The target is a bacterial protein of the glyoxalase/bleomycin resistance/dioxygenase family. The site spans a helical face and neighbouring strands and loops, mixing nonpolar and charged side chains.

Target sequence: MTTIEHVNMTVVDMDAALAFLAVAVPDFKIRQDAQSPKGYRWVHVGNEHCYFALQEPNPSSEPSIQPRSTYKSQGVNHIGLIIDDIDTIRERLLEKGYQPNGSMAHETHRKRMYFYDKAGFEWELVAYSSDKTEERYLYE

Starting nanobody (VHH) sequence: QLQLVESGGGLVQAGGSMRLSCAASRNLNNYSVGWHRQAPGKQRELVAKIYKDSIYYADSVKGRFTISRDNTKNTVYLQMNSLKVEDTAVYYCAALEISTMELYWGQGTQVTVSS

Predicted complex (target, then binder):
């Protein structure tokens, strides 16, 4: 069965991304944290099912002349992660000063919330209340 | 746990230099340490970061700012040269503990660059 195995992404602040993930998805662990011979740090962080291949900007790459505008420019707007205890995770994120984007969305078989990390990247966290396929993906 | 205290801010004329210090309550060997800044009405941005042999600078400060570490004093420095009015901000030290991914912040120090 096909799954998303990883996402490779450049982060402007590696430590902001890692700190957010430590709170939001505590089962993620750093698998590797290394320096590329090309002069940038990269980190693989995840669990036994998937991971993020995070990297700092490659100094040999030309900088973008156009800033990305989420929800307007082509590209990733946010990344969604399934978590179990969304109410507890929300409290922990708020305690550490993370800013939500909106309130908790309540749907029949799931709750969803959105948070910015300290570098401004938007993460979505989703908790399902059902293991049944016909309930988890019910579009009402 | 980890406490970070910034110092060295103040008023400086454009074209001048200033050095900020971030003193840590313990050894920083297992930490990634960065300087961030926040101007009034703007979002906080990463300016420079040091972790082991890896050093990062934002494009806006590259060539003007230098980050360095003195492990004997548990201190990270930001040397700021050729200062511009747009460098005016509160500067914050941040440290990520690598083993736990826990992020610690200092209280900030004001830098004001006058024309």
């Amino acid at each position: 069965m096909t799954t998303i195995e990883h996402v490779n992404m450049t982060v402007v602040d590696m430590d902001a991304a890692l700190a957010f993930l430590a709170v939001a998805v505590p089962d993620f662990k750093i698998r590797q944290d290394a320096q590329s011979p090309k002069g940038y740090r990269w980190v693989h962080v995840g669990n036994e099912h998937c991971y993020f291949a995070l990297q700092e900007p490659n100094p040999s790459s030309e900088p973008s002349i156009q800033p990305r505008s989420t929800y307007k420019s082509q590209g990733v707007n946010h990344i969604g992660l399934i978590i179990d205890d969304i109410d507890t995770i929300r409290e922990r994120l708020l305690e550490k000063g993370y800013q939500p984007n909106g309130s908790m969305a309540h749907e029949t078989h799931r709750k969803r919330m959105y948070f910015y990390d300290k570098a401004g990247f938007e993460w979505e966290l989703v908790a399902y209340s059902s293991d049944k396929t016909e309930e988890r993906y019910l579009y009402e | 746990q980890l406490q970070l205290v910034e110092s060295g801010g103040g008023l400086v004329q454009a074209g001048g230099s200033m050095r900020l210090s971030c003193a840590a309550s313990r050894n920083l060997n297992n930490y990634s340490v960065g300087w961030h800044r926040q101007a009034p009405g703007k979002q906080r941005e990463l300016v420079a970061k040091i972790y082991k042999d890896s050093i990062y600078y934002a494009d806006s400060v590259k060539g003007r700012f230098t980050i360095s570490r003195d492990n004997t004093k548990n201190t990270v420095y930001l040397q700021m040269n050729s200062l511009k009015v747009e460098d005016t901000a509160v500067y914050y030290c941040a440290a990520l503990e690598i083993s736990t991914m826990e992020l610690y912040w200092g209280q900030g120090t004001q830098v004001t660059v006058s024309s």

All structures here are predicted, and every binding outcome is computed from them rather than measured. Numbering is sequential along each chain, not by an antibody scheme, and residues belong to the binder unless marked as the target's. Each round modifies the template, the best design so far.

## Round 1: S54Y

Problem: Ser54 in CDR2 hydrogen-bonds to target Gln35. What does S54Y do?

Solution: It is predicted to diminish binding, so the template stays. No reliable pose emerges, but losing the hydrogen bond may contribute.

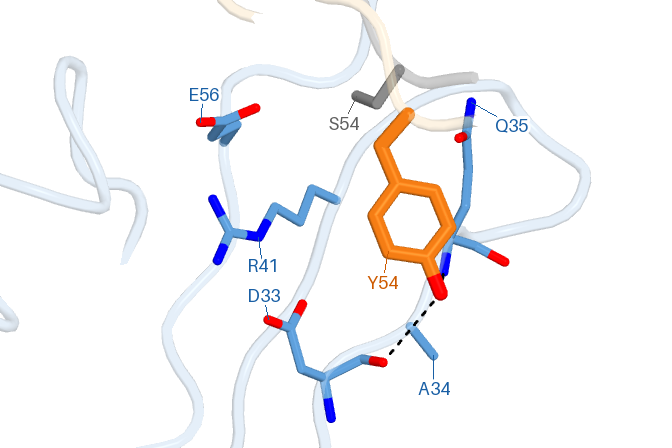
S54Y near target Gln35 and Glu56, with the old side chain gray, the new orange and target residues blue. The close-ups each come from a single predicted structure, whose polar contacts are dashed; some don't hold up in repeat predictions, and the text doesn't count them.

## Round 2: K49S+L103W

Problem: Lys49 in CDR2 touches target Asp15 and lies near the like-charged target Arg41; Leu103 in CDR3 touches target Ala19. How does K49S+L103W fare?

Solution: Predicted binding is weaker, and the pair is dropped. Placement is uncertain; lysine may suit its acidic neighbour, or tryptophan may be too bulky.

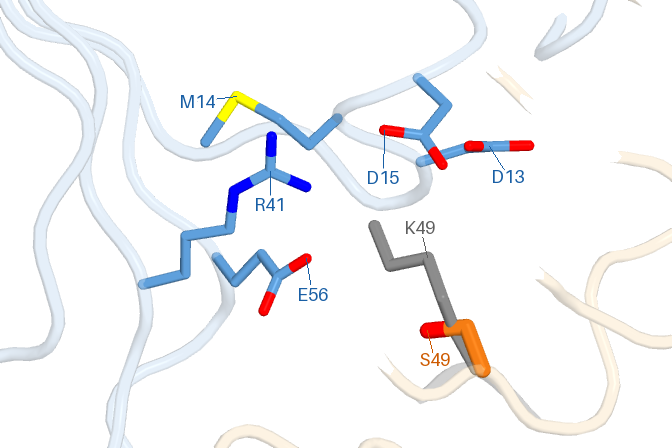
K49S overlaid on the template pose, near target Asp13, Asp15 and Arg41.

## Round 3: S54Y+L96F+I98S

Problem: Ser54 bonds to target Gln35. In CDR3, Leu96 rests on target Asp15, Leu18 and Ala19, while Ile98 grazes target Ile30, Asp33 and Arg41. What follows from S54Y+L96F+I98S?

Solution: This is predicted to boost binding and becomes the template. Tyr54 lies against target Gln35, Phe96 keeps leucine's partners, and Ser98 hydrogen-bonds to target Asp33, though Ser32 loses its bond to target Arg41. Since S54Y alone was unfavorable, the gain probably involves the broader ring on the helix, the new polar contact, or both.

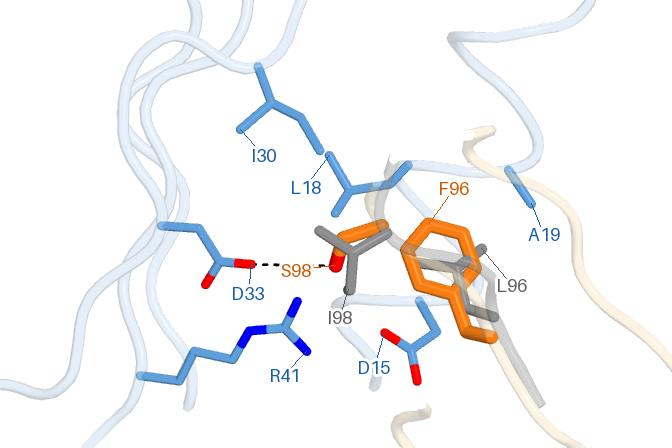
L96F+I98S near target Leu18, Ala19 and Asp33.

## Round 4: Y56F+M101I

Problem: Tyr56 in CDR2 touches target Pro57, and Met101 in CDR3 nestles among target Leu18, Ala22 and Ile30. What is the effect of Y56F+M101I?

Solution: It is expected to hurt greatly and is discarded. No dependable pose results; branched isoleucine may fit the nonpolar patch less well than flexible methionine.

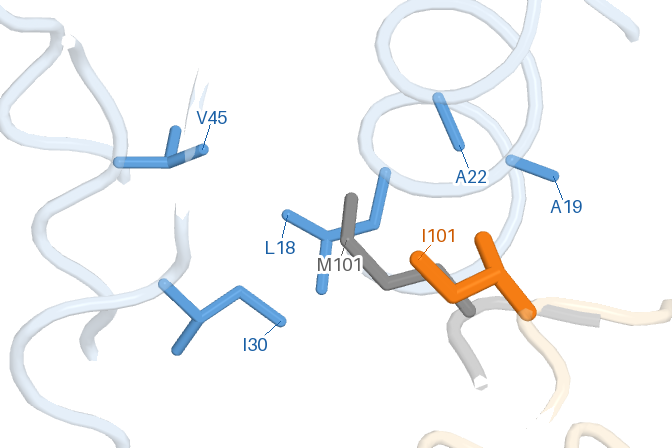
M101I near target Leu18, Ala22 and Ile30.

## Round 5: Y51R+F96R+M101Y

Problem: Tyr51 in CDR2 hydrogen-bonds to target Asp33 and leans on target Arg41. Phe96 and Met101 share target Leu18. What does Y51R+F96R+M101Y do?

Solution: It is predicted to destabilize the complex severely, so the template stands. The pose is unresolved, but Arg51 could repel target Arg41, and Arg96 would bring charge to partly nonpolar surface.

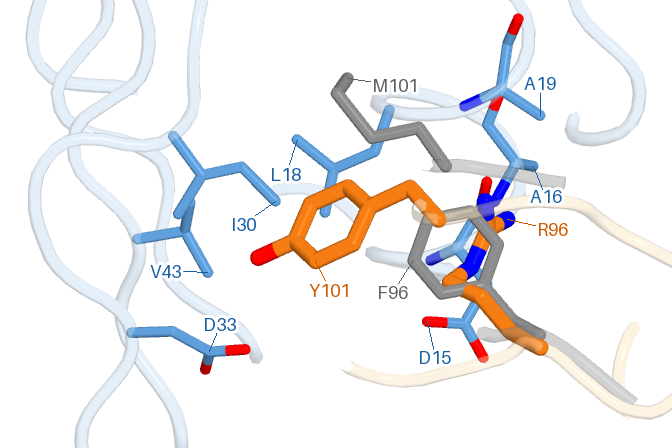
M101Y+F96R overlaid on the template pose, near target Leu18, Ala19 and Ile30.

## Round 6: Y56L+E97D

Problem: Tyr56 touches target Pro57, while Glu97 in CDR3 has no consistent partner. How does Y56L+E97D compare?

Solution: Predicted binding is stronger, and both substitutions are carried forward. Leu56 meets target Glu56, while Asp97 stays unengaged. Framework His36 gains a hydrogen bond to target Asp13, Lys49 separates from target Arg41, and Glu102 loses its salt bridge to target Lys96. The smaller leucine may let the binder settle differently, although neither substitution is tested alone.

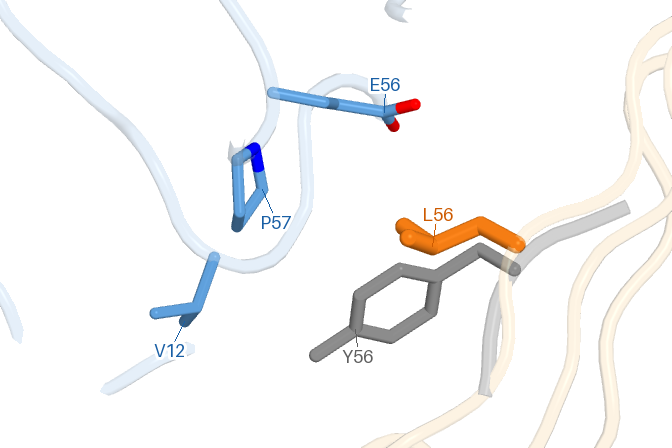
Y56L near target Val12, Glu56 and Pro57.

## Round 7: Y54D+F96D

Problem: Tyr54 contacts target Gln35, and Phe96 covers target Asp15, Leu18 and Ala19. What happens with Y54D+F96D?

Solution: The pair is predicted to be strongly deleterious and is rejected. No clear pose forms. Two rings are lost, and Asp96 may repel target Asp15.

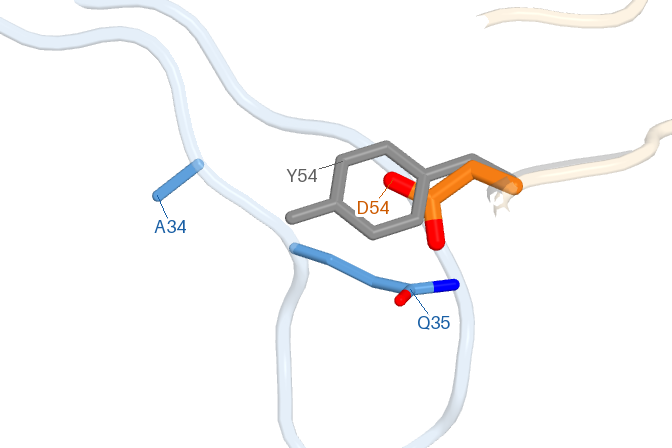
Y54D overlaid on the template pose, near target Ala34 and Gln35.

## Round 8: Y51H+F96Y

Problem: Tyr51 engages target Asp33 and Arg41, and Phe96 lies on the target helix. What does Y51H+F96Y bring?

Solution: Predicted binding is much weaker, leaving the template unchanged. The geometry is uncertain; histidine may not reach target Asp33, and the added hydroxyl at 96 may be costly to bury.

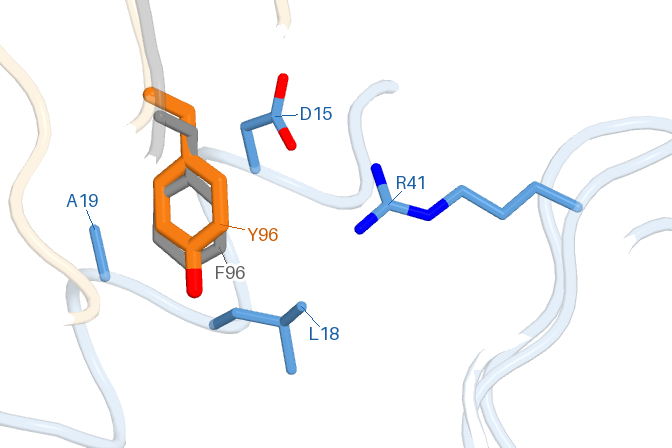
F96Y near target Asp15, Leu18 and Ala19.

## Round 9: S32D

Problem: Ser32 in CDR1 hydrogen-bonds to target Asp15. How does S32D fare?

Solution: This single substitution is predicted to diminish binding sharply and is dropped. Although no trustworthy pose results, the likely cause is that a hydrogen-bond donor becomes a negative charge facing another carboxylate.

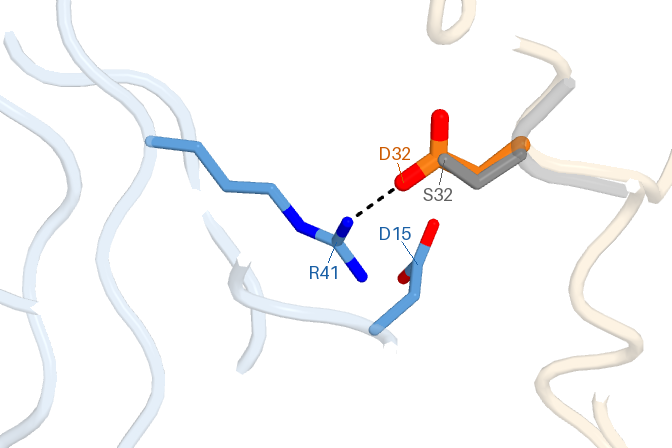
S32D near target Asp15 and Arg41.

## Round 10: Y51W+F96Y

Problem: Tyr51 bonds to target Asp33 and touches target Arg41; Phe96 contacts target Asp15, Leu18 and Ala19. What about Y51W+F96Y?

Solution: It is expected to hurt and is not kept. Trp51 contacts target Asp33, Ala34 and Arg41 without the hydrogen bond, while Tyr96 retains phenylalanine's partners. Tyr54 gains a bond to target Glu56 and Trp105 reaches target Lys118, but Lys49 again approaches target Arg41. The lost bond or the extra hydroxyl may outweigh the gains.

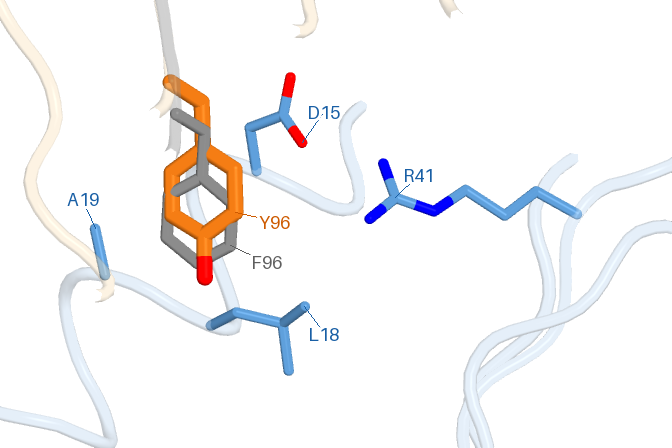
F96Y near target Asp15, Leu18, Ala19 and Arg41.

## Round 11: M101V+E102W

Problem: Met101 sits against target Leu18, Ala22 and Ile30, and Glu102 only brushes target Lys96. What does M101V+E102W do?

Solution: It is predicted to destabilize the complex greatly, and the template stays. The binder shifts, leaving Val101 on target Tyr71 and Trp102 without a lasting partner. His36, Lys49 and Tyr51 lose polar links to target Asp13, Asp15 and Asp33, respectively. Valine may be too short to anchor the original pose.

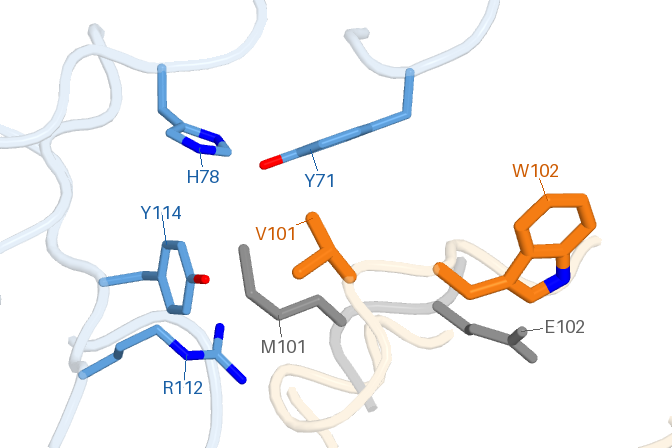
M101V+E102W near target Tyr71 and His78, with the old binder overlaid on the new pose.

## Round 12: S32A+L56Y+F96Y

Problem: Ser32 bonds to target Asp15, Leu56 touches target Glu56, and Phe96 covers the target helix. How does S32A+L56Y+F96Y compare?

Solution: Predicted binding is far weaker, and none is retained. No pose is well supported, but alanine cannot make serine's hydrogen bond, which may be part of the cost.

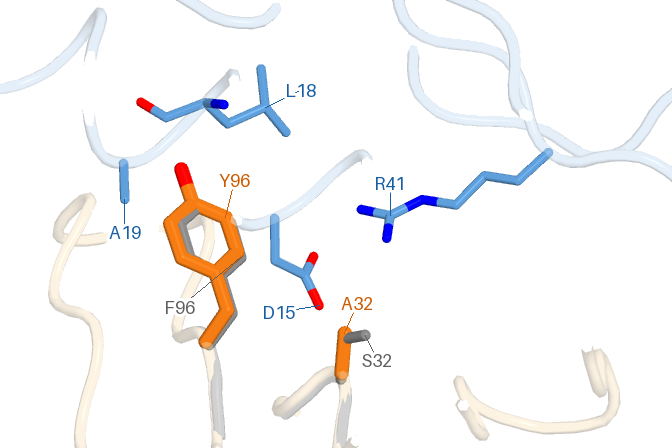
F96Y+S32A overlaid on the template pose, near target Asp15, Leu18 and Arg41.

## Round 13: F96Y+M101V

Problem: Phe96 and Met101 together cover target Asp15, Leu18, Ala19, Ala22 and Ile30. What follows from F96Y+M101V?

Solution: The pair is predicted to be highly deleterious and is discarded. Placement is unreliable; adding polarity at one position while shortening the other plausibly erodes the hydrophobic contact.

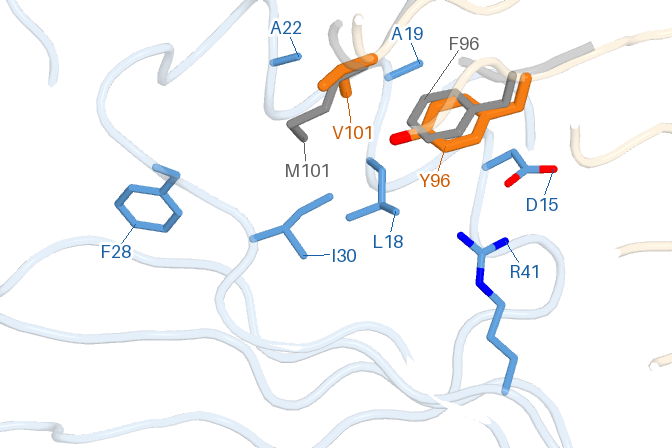
F96Y+M101V near target Leu18, Ala22 and Ile30.

## Round 14: S32Q+Y54S+L103F

Problem: Ser32 bonds to target Asp15, Tyr54 touches target Gln35, and Leu103 meets target Ala19. What is the effect of S32Q+Y54S+L103F?

Solution: It is expected to hurt badly, so the template holds. With no settled pose, crowding of the target helix by the larger residues at 32 and 103 is only a guess.

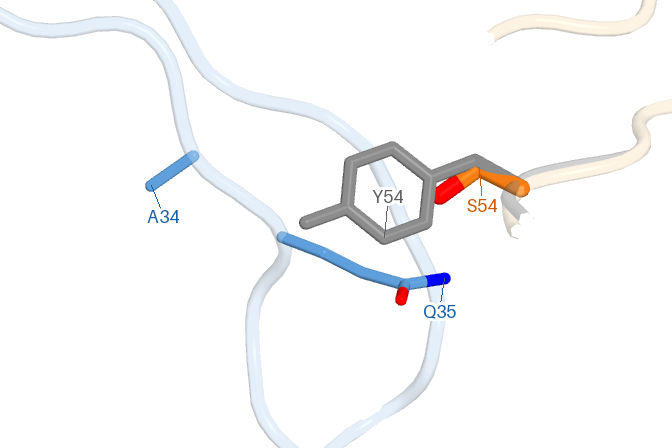
Y54S overlaid on the template pose, near target Ala34 and Gln35.

## Round 15: Y51E+Y54H+F96R

Problem: Tyr51 engages target Asp33 and Arg41, Tyr54 meets target Gln35, and Phe96 rests on the target helix. How does Y51E+Y54H+F96R fare?

Solution: It is predicted to diminish binding greatly and is rejected. The arrangement is unclear, though Glu51 could repel target Asp33, and arginine may replace the nonpolar ring poorly.

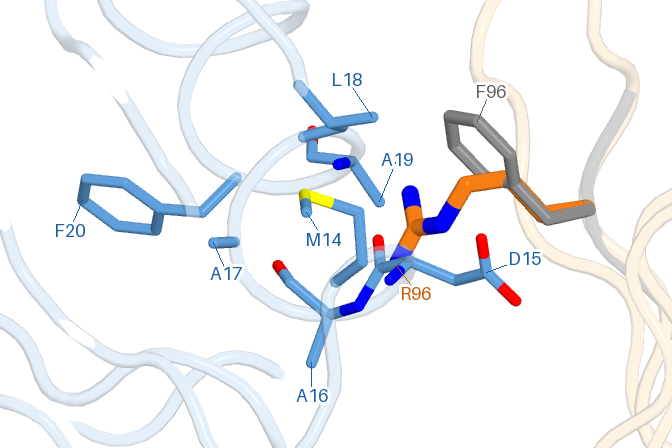
F96R overlaid on the template pose, near target Asp15, Leu18 and Ala19.

## Round 16: F96E+S98D+E102R

Problem: Phe96 contacts target Asp15, Leu18 and Ala19; Ser98 now just skims target Ile30, and Glu102 grazes target Lys96. What does F96E+S98D+E102R do?

Solution: Predicted binding is much weaker, and the set is dropped. No convincing pose appears. Each new charge could meet a like one, at target Asp15, Asp33 and Lys96 respectively.

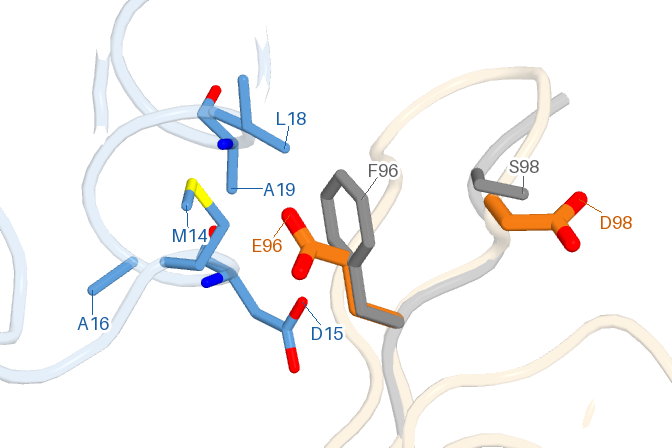
F96E+S98D overlaid on the template pose, near target Asp15, Leu18 and Ala19.

## Round 17: K52G

Problem: Lys52 in CDR2 makes no persistent target contact. What happens with K52G?

Solution: It is predicted to be beneficial and joins the template. Gly52 has no steady partner either, but Tyr54 gains a hydrogen bond to target Glu56, and Glu102 regains its salt bridge to target Lys96. Meanwhile, Tyr51 loses its bond to target Asp33, and Lys49 nears target Arg41. The effect seems indirect, perhaps because glycine's backbone freedom lets CDR2 adjust.

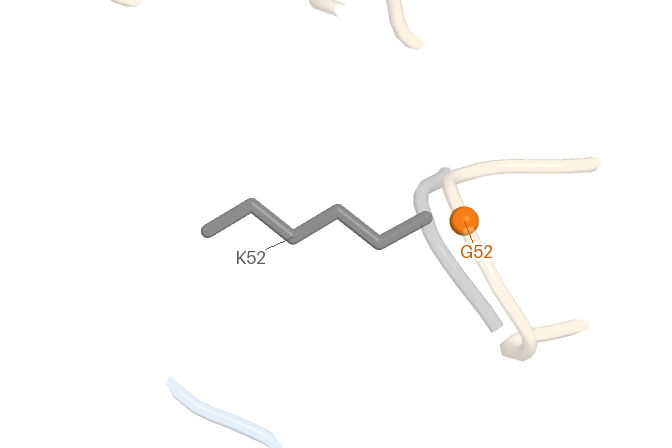
K52G, with no target residue close enough to draw.

## What the target wants

The best design carries K52G+S54Y+Y56L+L96F+E97D+I98S. Its predicted binding is far stronger than the starting design's, and its interface is modelled with confidence.

Final sequence: QLQLVESGGGLVQAGGSMRLSCAASRNLNNYSVGWHRQAPGKQRELVAKIYGDYILYADSVKGRFTISRDNTKNTVYLQMNSLKVEDTAVYYCAAFDSSTMELYWGQGTQVTVSS

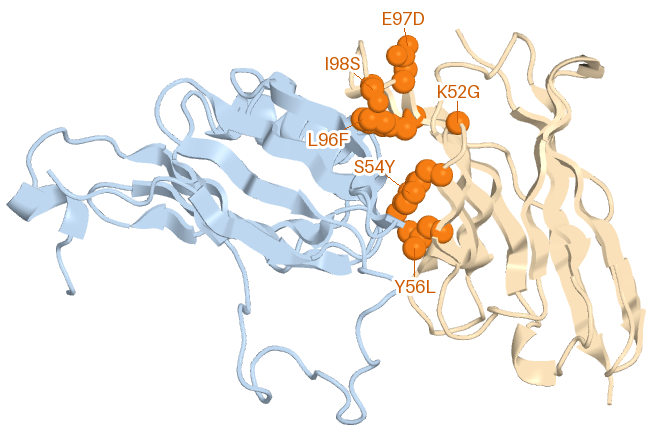
The final complex, with the target pale blue, the binder pale orange and substituted side chains as orange spheres.

The predictions favor a nonpolar CDR3 surface over target Leu18, Ala19, Ala22 and Ile30, supplied by aromatic Phe96, flexible Met101 and Leu103. Around it, they favor hydrogen-bonding or complementary charged groups: small Ser32 and Ser98 for target Asp15 and Asp33, His36 for target Asp13, Lys49 for target Asp13, Asp15 and Glu56, and Glu102 for target Lys96. In CDR2, they favor Tyr51 against target Arg41, Tyr54 across target Gln35, Tyr40, Arg41 and Glu56, a compact Leu56, and glycine at 52.

The clearest thing to avoid is aspartate at 32. Every variant with a charge or tyrosine at 96, or a replacement for Tyr51 or Met101, is also predicted to bind more weakly, though those substitutions always come with others, so the blame cannot be assigned singly.